Scientist: Our starting design is an antibody Fv, a heavy and a light variable domain, aimed at the C-terminal domain-containing coat protein of a Sulfolobus virus. Here are the sequences.
Target: MPKRKAPDNLVGETISRILDRCGVAGPMRATYHGFGRKIWSIAQKHGDQSSINDAIAQYQTHYGANPEILKIITESLLKLNYT
Starting design: VH: QVQLQESGPGLVKPSETLSLTCTVSGGSIEEDERWYGWIRQPPGKGLEWIGSIFNDVYTTYNPSLKSRVTISVDTSKNQFSLKMNSMTAADTAVYYCARLGARLHPYNPSKLTKWFEYWGQGTLVTVSS VL: QSALTQPPSVSGAPGQRVAISCTGSSANIGAGNEVHWYQQLPRTAPKLLIYGNSERASGVPDRFSGSQSGTSASLVITGLQPEDEADYFCQSYDNSLSAQVFGTGTKVTVL

A model of the two together, with the target as the first chain:
Amino acid sequence: MPKRKAPDNLVGETISRILDRCGVAGPMRATYHGFGRKIWSIAQKHGDQSSINDAIAQYQTHYGANPEILKIITESLLKLNYT
Amino acid sequence: QVQLQESGPGLVKPSETLSLTCTVSGGSIEEDERWYGWIRQPPGKGLEWIGSIFNDVYTTYNPSLKSRVTISVDTSKNQFSLKMNSMTAADTAVYYCARLGARLHPYNPSKLTKWFEYWGQGTLVTVSS
Amino acid sequence: QSALTQPPSVSGAPGQRVAISCTGSSANIGAGNEVHWYQQLPRTAPKLLIYGNSERASGVPDRFSGSQSGTSASLVITGLQPEDEADYFCQSYDNSLSAQVFGTGTKVTVL
């Protein structure tokens, strides 16, 4: 199926709502937005689960990001990419 | 104000499957990016978390129940549901749906804490022949 | 069996102070997992009182307070009123069980 390209502001807005609901403040917001942009880029290039798993591990290990929030952002952006 | 209402049968036969639905009003499951969950309470006893779902994209379950529980969302009806297979008398309880609040721990931002912010009124489910 | 233990009951006269303990372990409260508290009036659903160890939910009077230390948490009710007669439950996350867990519950009786 042809995939619909979401506008950049919708991707950022989706991430921001997730972060608001999880009480994420301060510099960690930029960290999660960086993660979301990386996942969006992987999804736009038909990247595989291995690339997504590597990104999750990188952000968890190197930035102390919460793995549950990383998974929620991932699944939300993958859904947005295919609808 | 968000409101939650459980619906489903009050009586289930042993070995059969329980299906419960929670209708959300005053909010949108699809748009609100929230955690929703199910909790149960046997009569005169304590509370047991069954599982939770974030929007329609991410589900977690109590490992003690995971093998027979499914939580799902119908965004078009603004509902989420609980399916529990292989019911026994031990599963007789009041079943609650809830919307969760969540936050990162203020001093350990790798930890996400969750609480049950709004509860439905509960529905008694009896498992009996 | 229970990851979070509470006294079965506590009582106090109107105007007095009662405290309810929630005793956990290194797998839950002692791991830094926050504690939340619920009031359950007779024949009703639980209602959130305290989240994040000490934050009062909207509309909850300041005579309800929560604290955490070590592997335990405490809910304190000051100025006890007849409407405070209810069951109270603590809740946290248990790393060993990989589950949200509730305390065993405490019945508060107003004398």
How does it sit?

Colleague: On two helical stretches of the target, roughly Thr14 to Cys22 and Glu68 to Lys79, plus loop residues Val24 and Asn66. Everything here, structures and outcomes alike, is computed by a structural model: likely, perhaps, but not verified by measurement. I'll write H: for the heavy chain and L: for the light; residues without a prefix are the target's. Numbers run sequentially along each chain. All the modelled contacts come from the heavy chain. H:Trp35, H:Phe54 and H:Tyr58 cover the greasy ground around Ile72, while H:Leu104 and H:Leu112 lie near Cys22 and Ile69. Charge pairs surround them: H:Glu33 with Arg17, H:Asp56 with Lys79, H:Lys114 with Glu68. One awkward spot is H:Arg34, which rests against Arg21, positive beside positive.

Scientist: Start with H:Lys114→Glu, in CDR-H3. The lysine forms a salt bridge with Glu68. Is this variant predicted to improve on the working design for binding the target?

Colleague: No, it's a large step backward by prediction, so the starting design remains the working design. The model finds no settled placement for the new glutamate. The likely reason is charge: an acid now faces the acidic Glu68.

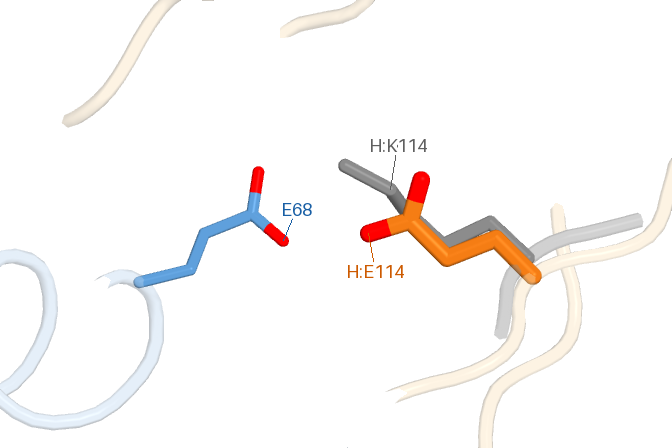
H:Lys114→Glu near the target's Glu68, with the old side chain in gray, the new one in orange and the target residue in blue. These views use one predicted model apiece and draw its polar contacts as dashes; the text goes by what most predictions agree on, which may be fewer bonds.

Scientist: Next, H:Asp56→Ala in CDR-H2. The aspartate has a salt bridge with Lys79. Tell me if the mutation is expected to compromise binding.

Colleague: It isn't; the model expects stronger binding, and this variant becomes the working design. The alanine hardly reaches Lys79, but contacts appear elsewhere: H:Glu33 against Ile18, H:Trp35 against Cys22, and a hydrogen bond from H:Asn55 to Ser76. Those gains may outweigh the lost charge pair.

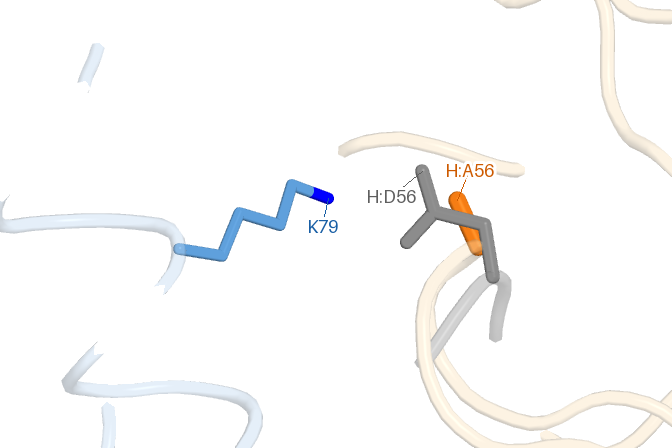
H:Asp56→Ala, with the target's Lys79.

Scientist: Back to the lysine that pairs with Glu68: H:Lys114→Asp. Would that be predicted to tighten or loosen the grip on the target?

Colleague: Loosen it, and by a lot, so the working design stands. As with glutamate, the model can't place the new residue reliably. Aspartate is shorter but equally negative, so repulsion from Glu68 is again the probable cause.

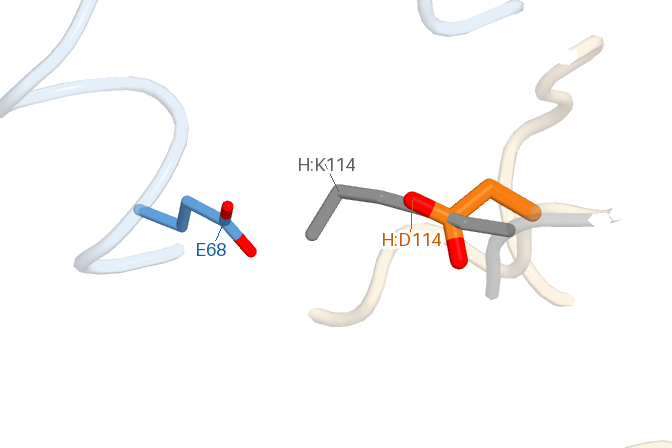
H:Lys114→Asp laid onto the earlier design's pose, with the target's Glu68.

Scientist: Now three mutations together: H:Trp35→Thr, H:Asn55→Asp and H:Leu112→Gln. The tryptophan covers Cys22 and Ile72, the asparagine hydrogen-bonds to Ser76 and Lys79, and the leucine touches Cys22 and Glu68. Is the variant a predicted improvement?

Colleague: No, a large step backward is predicted, and the working design is kept. None of the three new residues gets a dependable position. Two greasy side chains give way to smaller or more polar ones, which probably costs buried contact, though the trio can't tell us which mutation matters most.

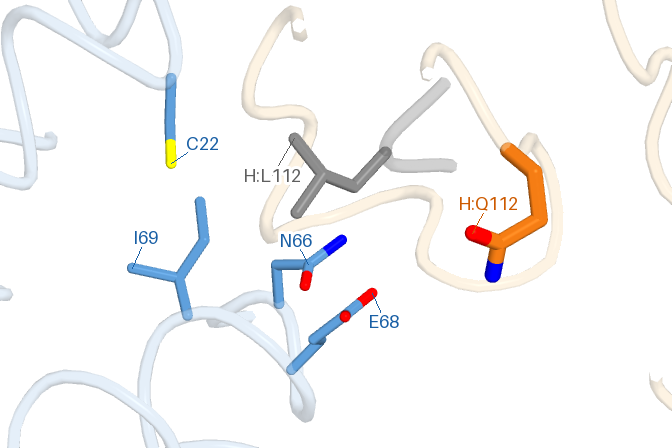
H:Leu112→Gln laid onto the earlier design's pose, with the target's Cys22, Asn66, Glu68 and Ile69.

Scientist: Another trio: H:Arg34→Glu, H:Tyr58→Phe and H:Pro109→Trp. The arginine crowds Arg21, the tyrosine lies on Lys71 and Ile72, and the proline's backbone hydrogen-bonds to Asn66. Does the model say binding is compromised?

Colleague: Yes, severely, and the working design doesn't change. Again the new side chains have no trustworthy placement. Glutamate should suit Arg21 better on charge, yet that doesn't rescue the group. The bulk of tryptophan at 109 is one possible culprit, but nothing here isolates it.

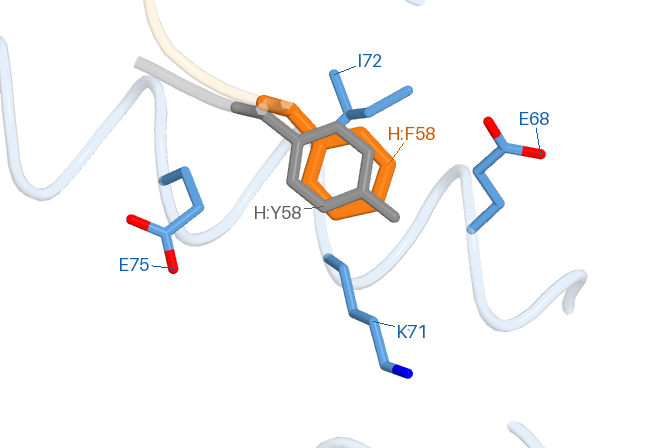
H:Tyr58→Phe, with the target's Glu68, Lys71, Ile72 and Glu75.

Scientist: Take position 109 alone, then: H:Pro109→Ser, replacing the proline whose backbone bonds to Asn66. Is it predicted to tighten or loosen the grip?

Colleague: Neither, likely; it comes out on par, and the working design stays. The serine makes only slight contact with Gly64 and Asn66, and the backbone hydrogen bond is no longer seen. That bond may contribute little by itself.

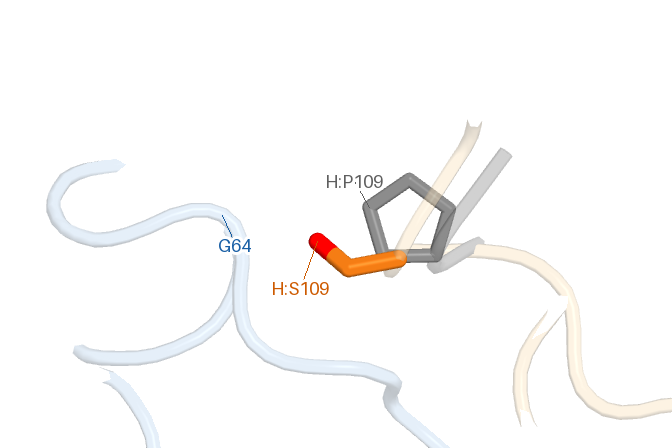
H:Pro109→Ser, with the target's Gly64.

Scientist: Same position, different residue: H:Pro109→His, with that backbone bond to Asn66 as the starting contact. Is the variant a predicted improvement over the working design?

Colleague: Yes, an improvement by prediction, and it becomes the working design. The backbone hydrogen bond to Asn66 is retained, and no new contact appears. The listed contacts therefore don't explain the gain.

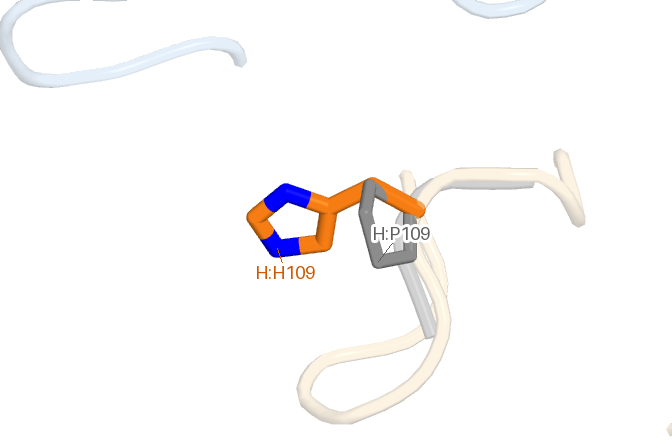
H:Pro109→His, with no target residue close enough to be drawn.

Scientist: Now H:Arg34→Pro, H:His105→Asn and H:His109→Pro together. H:Arg34 sits against Arg21, H:His105 has no steady contact with the target, and H:His109 bonds to Asn66 through its backbone. Is binding expected to suffer?

Colleague: Yes, the model expects it to be badly compromised, so the working design carries on. H:Pro34 and H:Pro109 make only faint contact. H:Glu33 loses its salt bridge with Arg17 and its contact with Ile18, and the backbone bond from H:Glu30 to Lys79 goes too. H:Tyr58 gains a hydrogen bond to Glu68, which evidently doesn't compensate. Proline's rigidity at 34 may disturb its neighbors, but the mutations aren't separated.

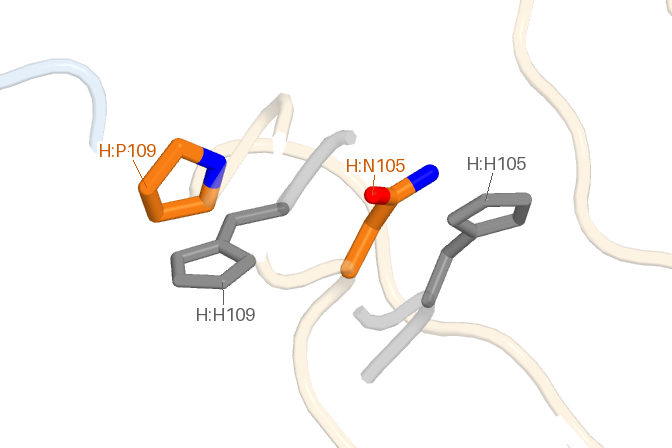
H:His109→Pro and H:His105→Asn, with no target residue close enough to be drawn.

Scientist: Next trio: H:Glu33→Tyr, H:Arg34→Ala and H:Ala56→Asp. The glutamate pairs with Arg17 and touches Ile18, the arginine faces Arg21, and the alanine scarcely meets Lys79. Tighter or looser, by prediction?

Colleague: Tighter, and this variant becomes the working design. H:Tyr33 spreads over Thr14, Arg17 and Ile18, and its backbone bonds to Arg21. H:Ala34 still rests on Arg21 without bringing a charge, and H:Asp56 restores the salt bridge with Lys79. H:Asn55 loses its bonds to Ser76 and Lys79, and H:Arg99 now comes near Arg21. Wider aromatic contact and less repulsion at 34 are plausible reasons, but the credit belongs to the group.

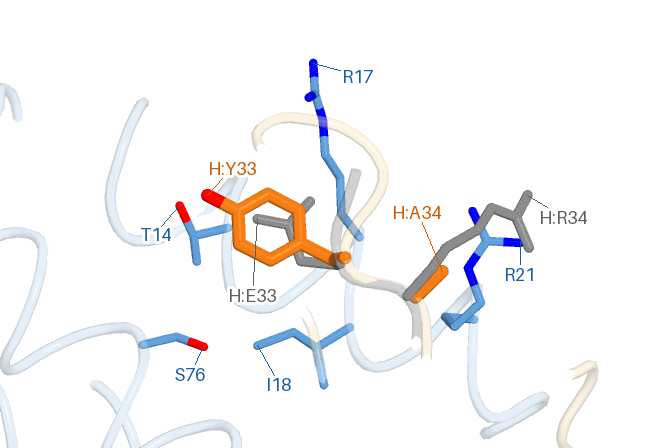
H:Glu33→Tyr and H:Arg34→Ala, with the target's Thr14, Arg17, Ile18, Arg21 and Ser76.

Scientist: In CDR-H3, H:Ser110→Asn. The serine's backbone hydrogen-bonds to Asn66. Is this a predicted improvement on the working design?

Colleague: No, it's predicted to be on par, and the working design stays. The asparagine keeps the same backbone bond. Since the side chain isn't what makes that contact, swapping it probably matters little.

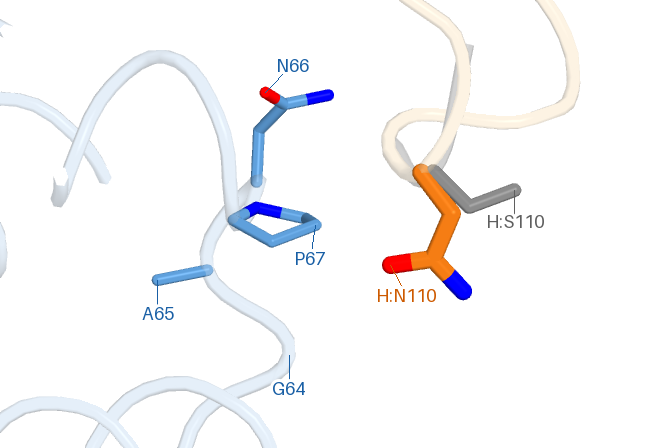
H:Ser110→Asn, with the target's Gly64, Ala65, Asn66 and Pro67.

Scientist: And H:Ala102→Thr? The alanine only grazes Arg21 and Cys22. Does the prediction show binding compromised?

Colleague: No, binding looks intact but no stronger, so the working design is unchanged. The threonine side chain gains a hydrogen bond to the backbone of Arg21, while H:Leu112 loses its contact with Ile69. The two may roughly cancel.

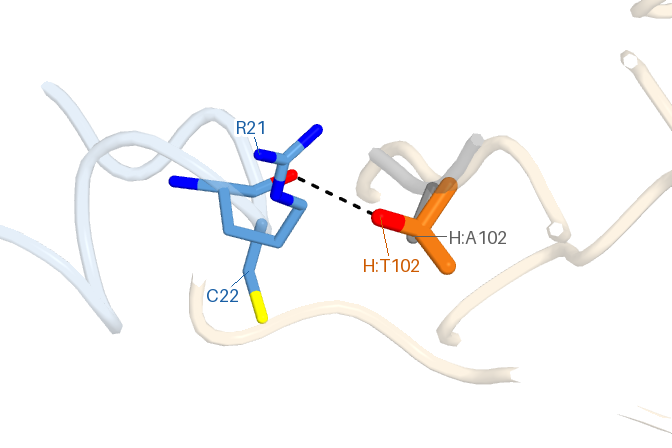
H:Ala102→Thr, with the target's Arg21 and Cys22.

Scientist: Turn to H:Phe54→Tyr. The phenylalanine lies against Ile18 and Ile72. Would the model have this tighten or loosen the grip?

Colleague: Loosen it, plainly, and the working design is retained. The tyrosine still meets Ile72 but not Ile18, and H:Leu112 loses Ile69. The added hydroxyl is probably unwelcome beside greasy isoleucines.

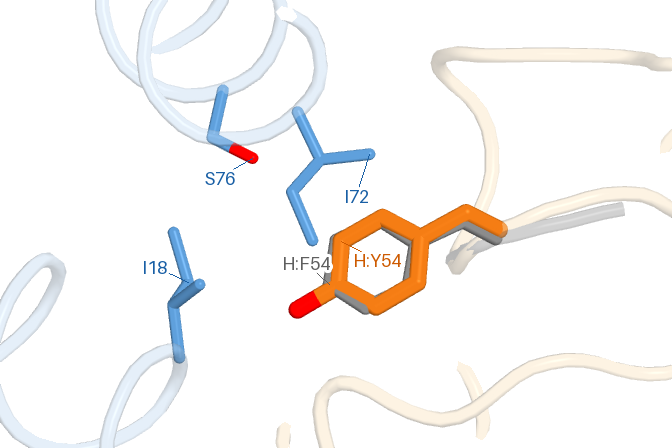
H:Phe54→Tyr, with the target's Ile18, Ile72 and Ser76.

Scientist: Now H:Tyr33→Asp. The tyrosine covers Thr14, Arg17 and Ile18, and its backbone bonds to Arg21. Is an improvement predicted?

Colleague: No, a clear step backward is predicted, and the working design remains. The aspartate does form a salt bridge with Arg17 and keeps the backbone bond to Arg21, but contact with Thr14 and Ile18 is gone. One charge pair probably doesn't repay the lost aromatic surface.

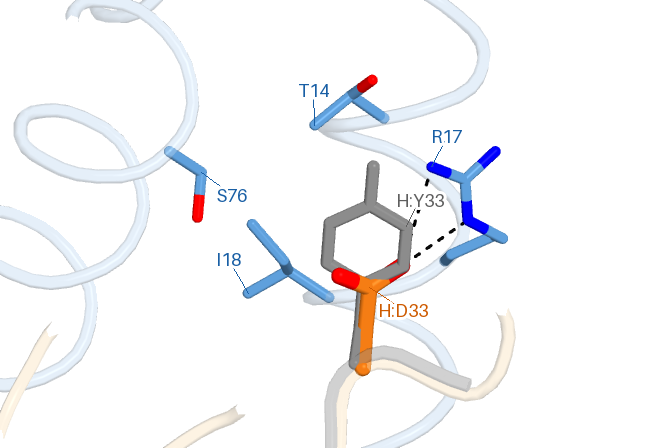
H:Tyr33→Asp, with the target's Thr14, Arg17, Ile18 and Ser76.

Scientist: Three at once: H:Val57→Ala, H:Tyr58→Lys and H:Arg99→Val. The valine touches Glu75 and Lys79, the tyrosine covers Glu68, Lys71 and Ile72, and the arginine sits near Arg21. Is binding expected to be compromised?

Colleague: Yes, plainly, so the working design holds. H:Ala57 and H:Lys58 retain only marginal contact with Glu75, and H:Val99 has no steady contact. Removing the positive charge near Arg21 doesn't save the group. Lost side-chain surface at 57 and 58 is the likelier problem, though the shares are unknown.

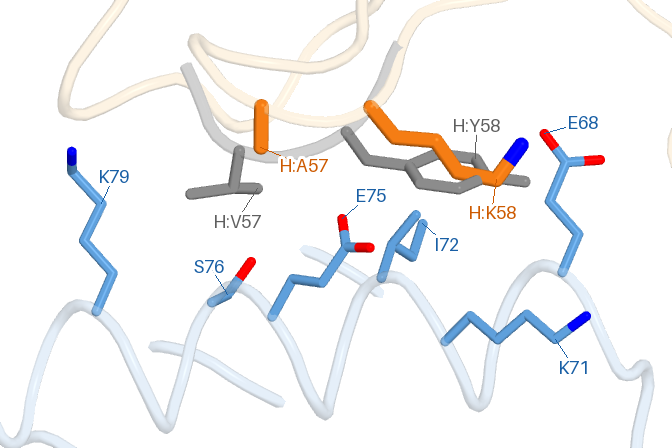
H:Tyr58→Lys and H:Val57→Ala, with the target's Glu68, Lys71, Ile72, Glu75, Ser76 and Lys79.

Scientist: A small change: H:Glu31→Asp in CDR-H1, where the glutamate's backbone hydrogen-bonds to Arg17. Tighter or looser, by prediction?

Colleague: Neither, likely; it's on par, and the working design stays. The backbone bond persists, although H:Leu112 loses its contact with Ile69. Both residues are acidic, so the swap changes little chemically.

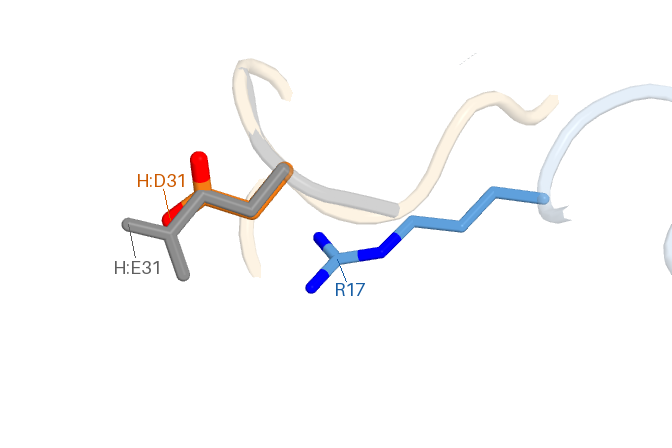
H:Glu31→Asp, with the target's Arg17.

Scientist: Return to the phenylalanine on Ile18 and Ile72, this time with H:Phe54→Gln. Does the model rate it an improvement?

Colleague: No, it's a large predicted step backward, and the working design is kept. The glutamine still reaches Ile72 but loses Ile18. H:Asn55 gains a hydrogen bond to Ser76, while the backbone bond from H:Tyr33 to Arg21 and the contact between H:Leu112 and Ile69 disappear. A polar, non-aromatic side chain is probably a poor match for this greasy patch.

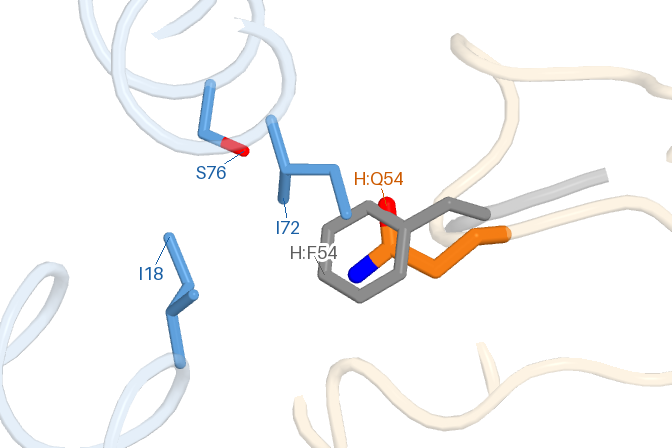
H:Phe54→Gln, with the target's Ile18, Ile72 and Ser76.

Scientist: Now H:Glu31→Asp again, joined by H:Tyr33→Phe and H:Val57→Thr. H:Glu31 bonds to Arg17 through its backbone, H:Tyr33 covers Thr14, Arg17 and Ile18, and H:Val57 touches Glu75 and Lys79. Is binding predicted to be compromised?

Colleague: Yes, plainly, and the working design isn't replaced. All three positions keep their contacts; the one listed loss is H:Phe54 against Ile18. H:Glu31→Asp alone is on par, so the drop probably involves the loss of tyrosine's hydroxyl, the more polar threonine, or the combination. The contacts don't settle it.

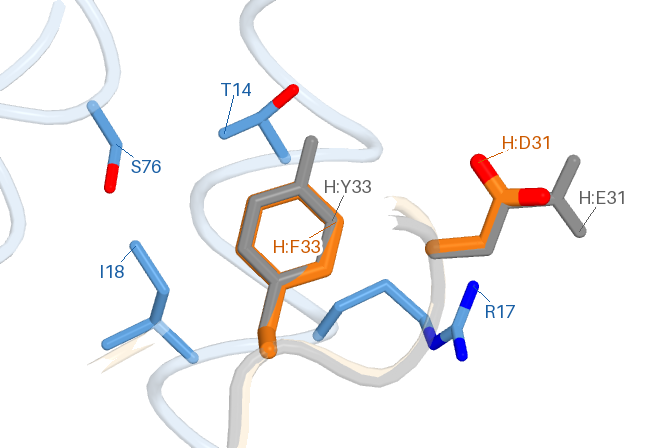
H:Tyr33→Phe and H:Glu31→Asp, with the target's Thr14, Arg17, Ile18 and Ser76.

Scientist: And H:Val57→Tyr, H:Lys111→His and H:Leu112→Arg together? The valine touches Glu75 and Lys79, the lysine is loosely near Asn66, and the leucine contacts Cys22, Glu68 and Ile69. Tighten or loosen, by prediction?

Colleague: Loosen, by a wide margin, so the working design stays. H:Tyr57 actually gains contact with Ser76, including a hydrogen bond, but H:Arg112 finds no steady partner. The whole pose shifts: H:Leu104 loses Val24 and Asn66, and the backbone bond from H:Ser110 to Asn66 goes. Putting a charge where a greasy leucine sat is a plausible cause, not an isolated one.

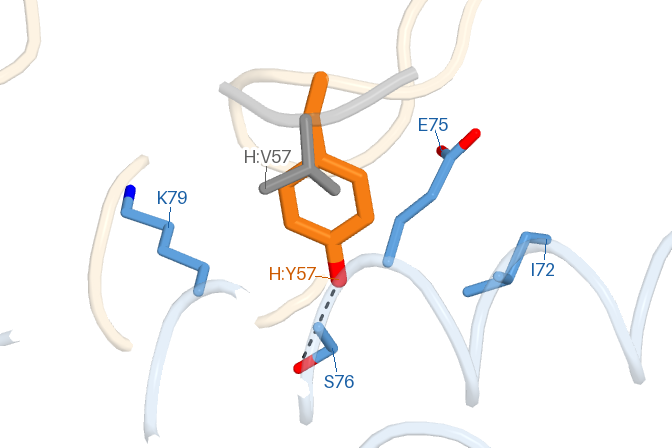
H:Val57→Tyr, with the target's Ile72, Glu75, Ser76 and Lys79.

Scientist: So which design comes out best overall?

Colleague: The one carrying H:Glu33→Tyr, H:Arg34→Ala and H:Pro109→His relative to the start, with H:Asp56 back in place. It is predicted to be far better than the starting design, and its modelled interface is confident.
Final design: VH: QVQLQESGPGLVKPSETLSLTCTVSGGSIEEDYAWYGWIRQPPGKGLEWIGSIFNDVYTTYNPSLKSRVTISVDTSKNQFSLKMNSMTAADTAVYYCARLGARLHPYNHSKLTKWFEYWGQGTLVTVSS VL: QSALTQPPSVSGAPGQRVAISCTGSSANIGAGNEVHWYQQLPRTAPKLLIYGNSERASGVPDRFSGSQSGTSASLVITGLQPEDEADYFCQSYDNSLSAQVFGTGTKVTVL

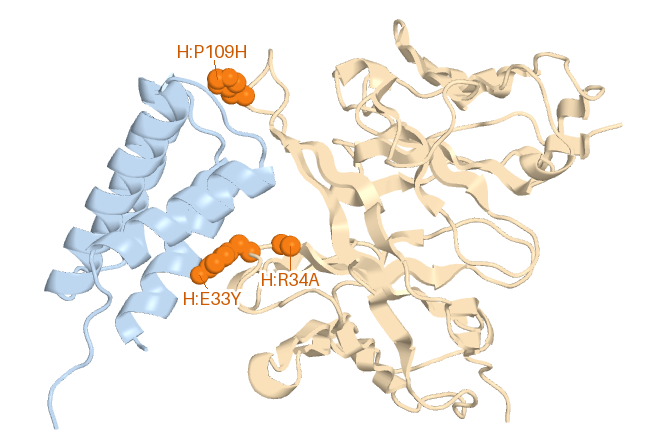
The whole final complex, with the target in pale blue, the binder in pale orange and the side chains that differ from the start as orange spheres.

Scientist: What does this target want from a binder, then?

Colleague: The predictions favor a greasy, aromatic core with well-placed charge at its edge. The clearest cases come from single mutations. H:54 wants phenylalanine against Ile18 and Ile72; tyrosine costs something and glutamine much more. H:114 wants a positive charge for Glu68, and either acid there is heavily penalized. H:33 favors tyrosine over aspartate across Thr14, Arg17 and Ile18; phenylalanine appears only in a losing group.

Scientist: And where the mutations came together?

Colleague: Hold those lessons more loosely. Keeping tryptophan at H:35, tyrosine at H:58 and leucine at H:112 looks sensible, since every replacement sits in a losing group. The same goes for valine at H:57. A small, uncharged H:34 beside Arg21 fits the winning trio, but isn't proven alone. H:56 is unresolved: alanine helps in one background, while aspartate returns as part of a later gain. Histidine at H:109 is favored for reasons the contacts don't show. H:31, H:102 and H:110 tolerate the modest swaps tried. Above all, the predictions advise against acids facing Glu68 and polar side chains against Ile18 and Ile72.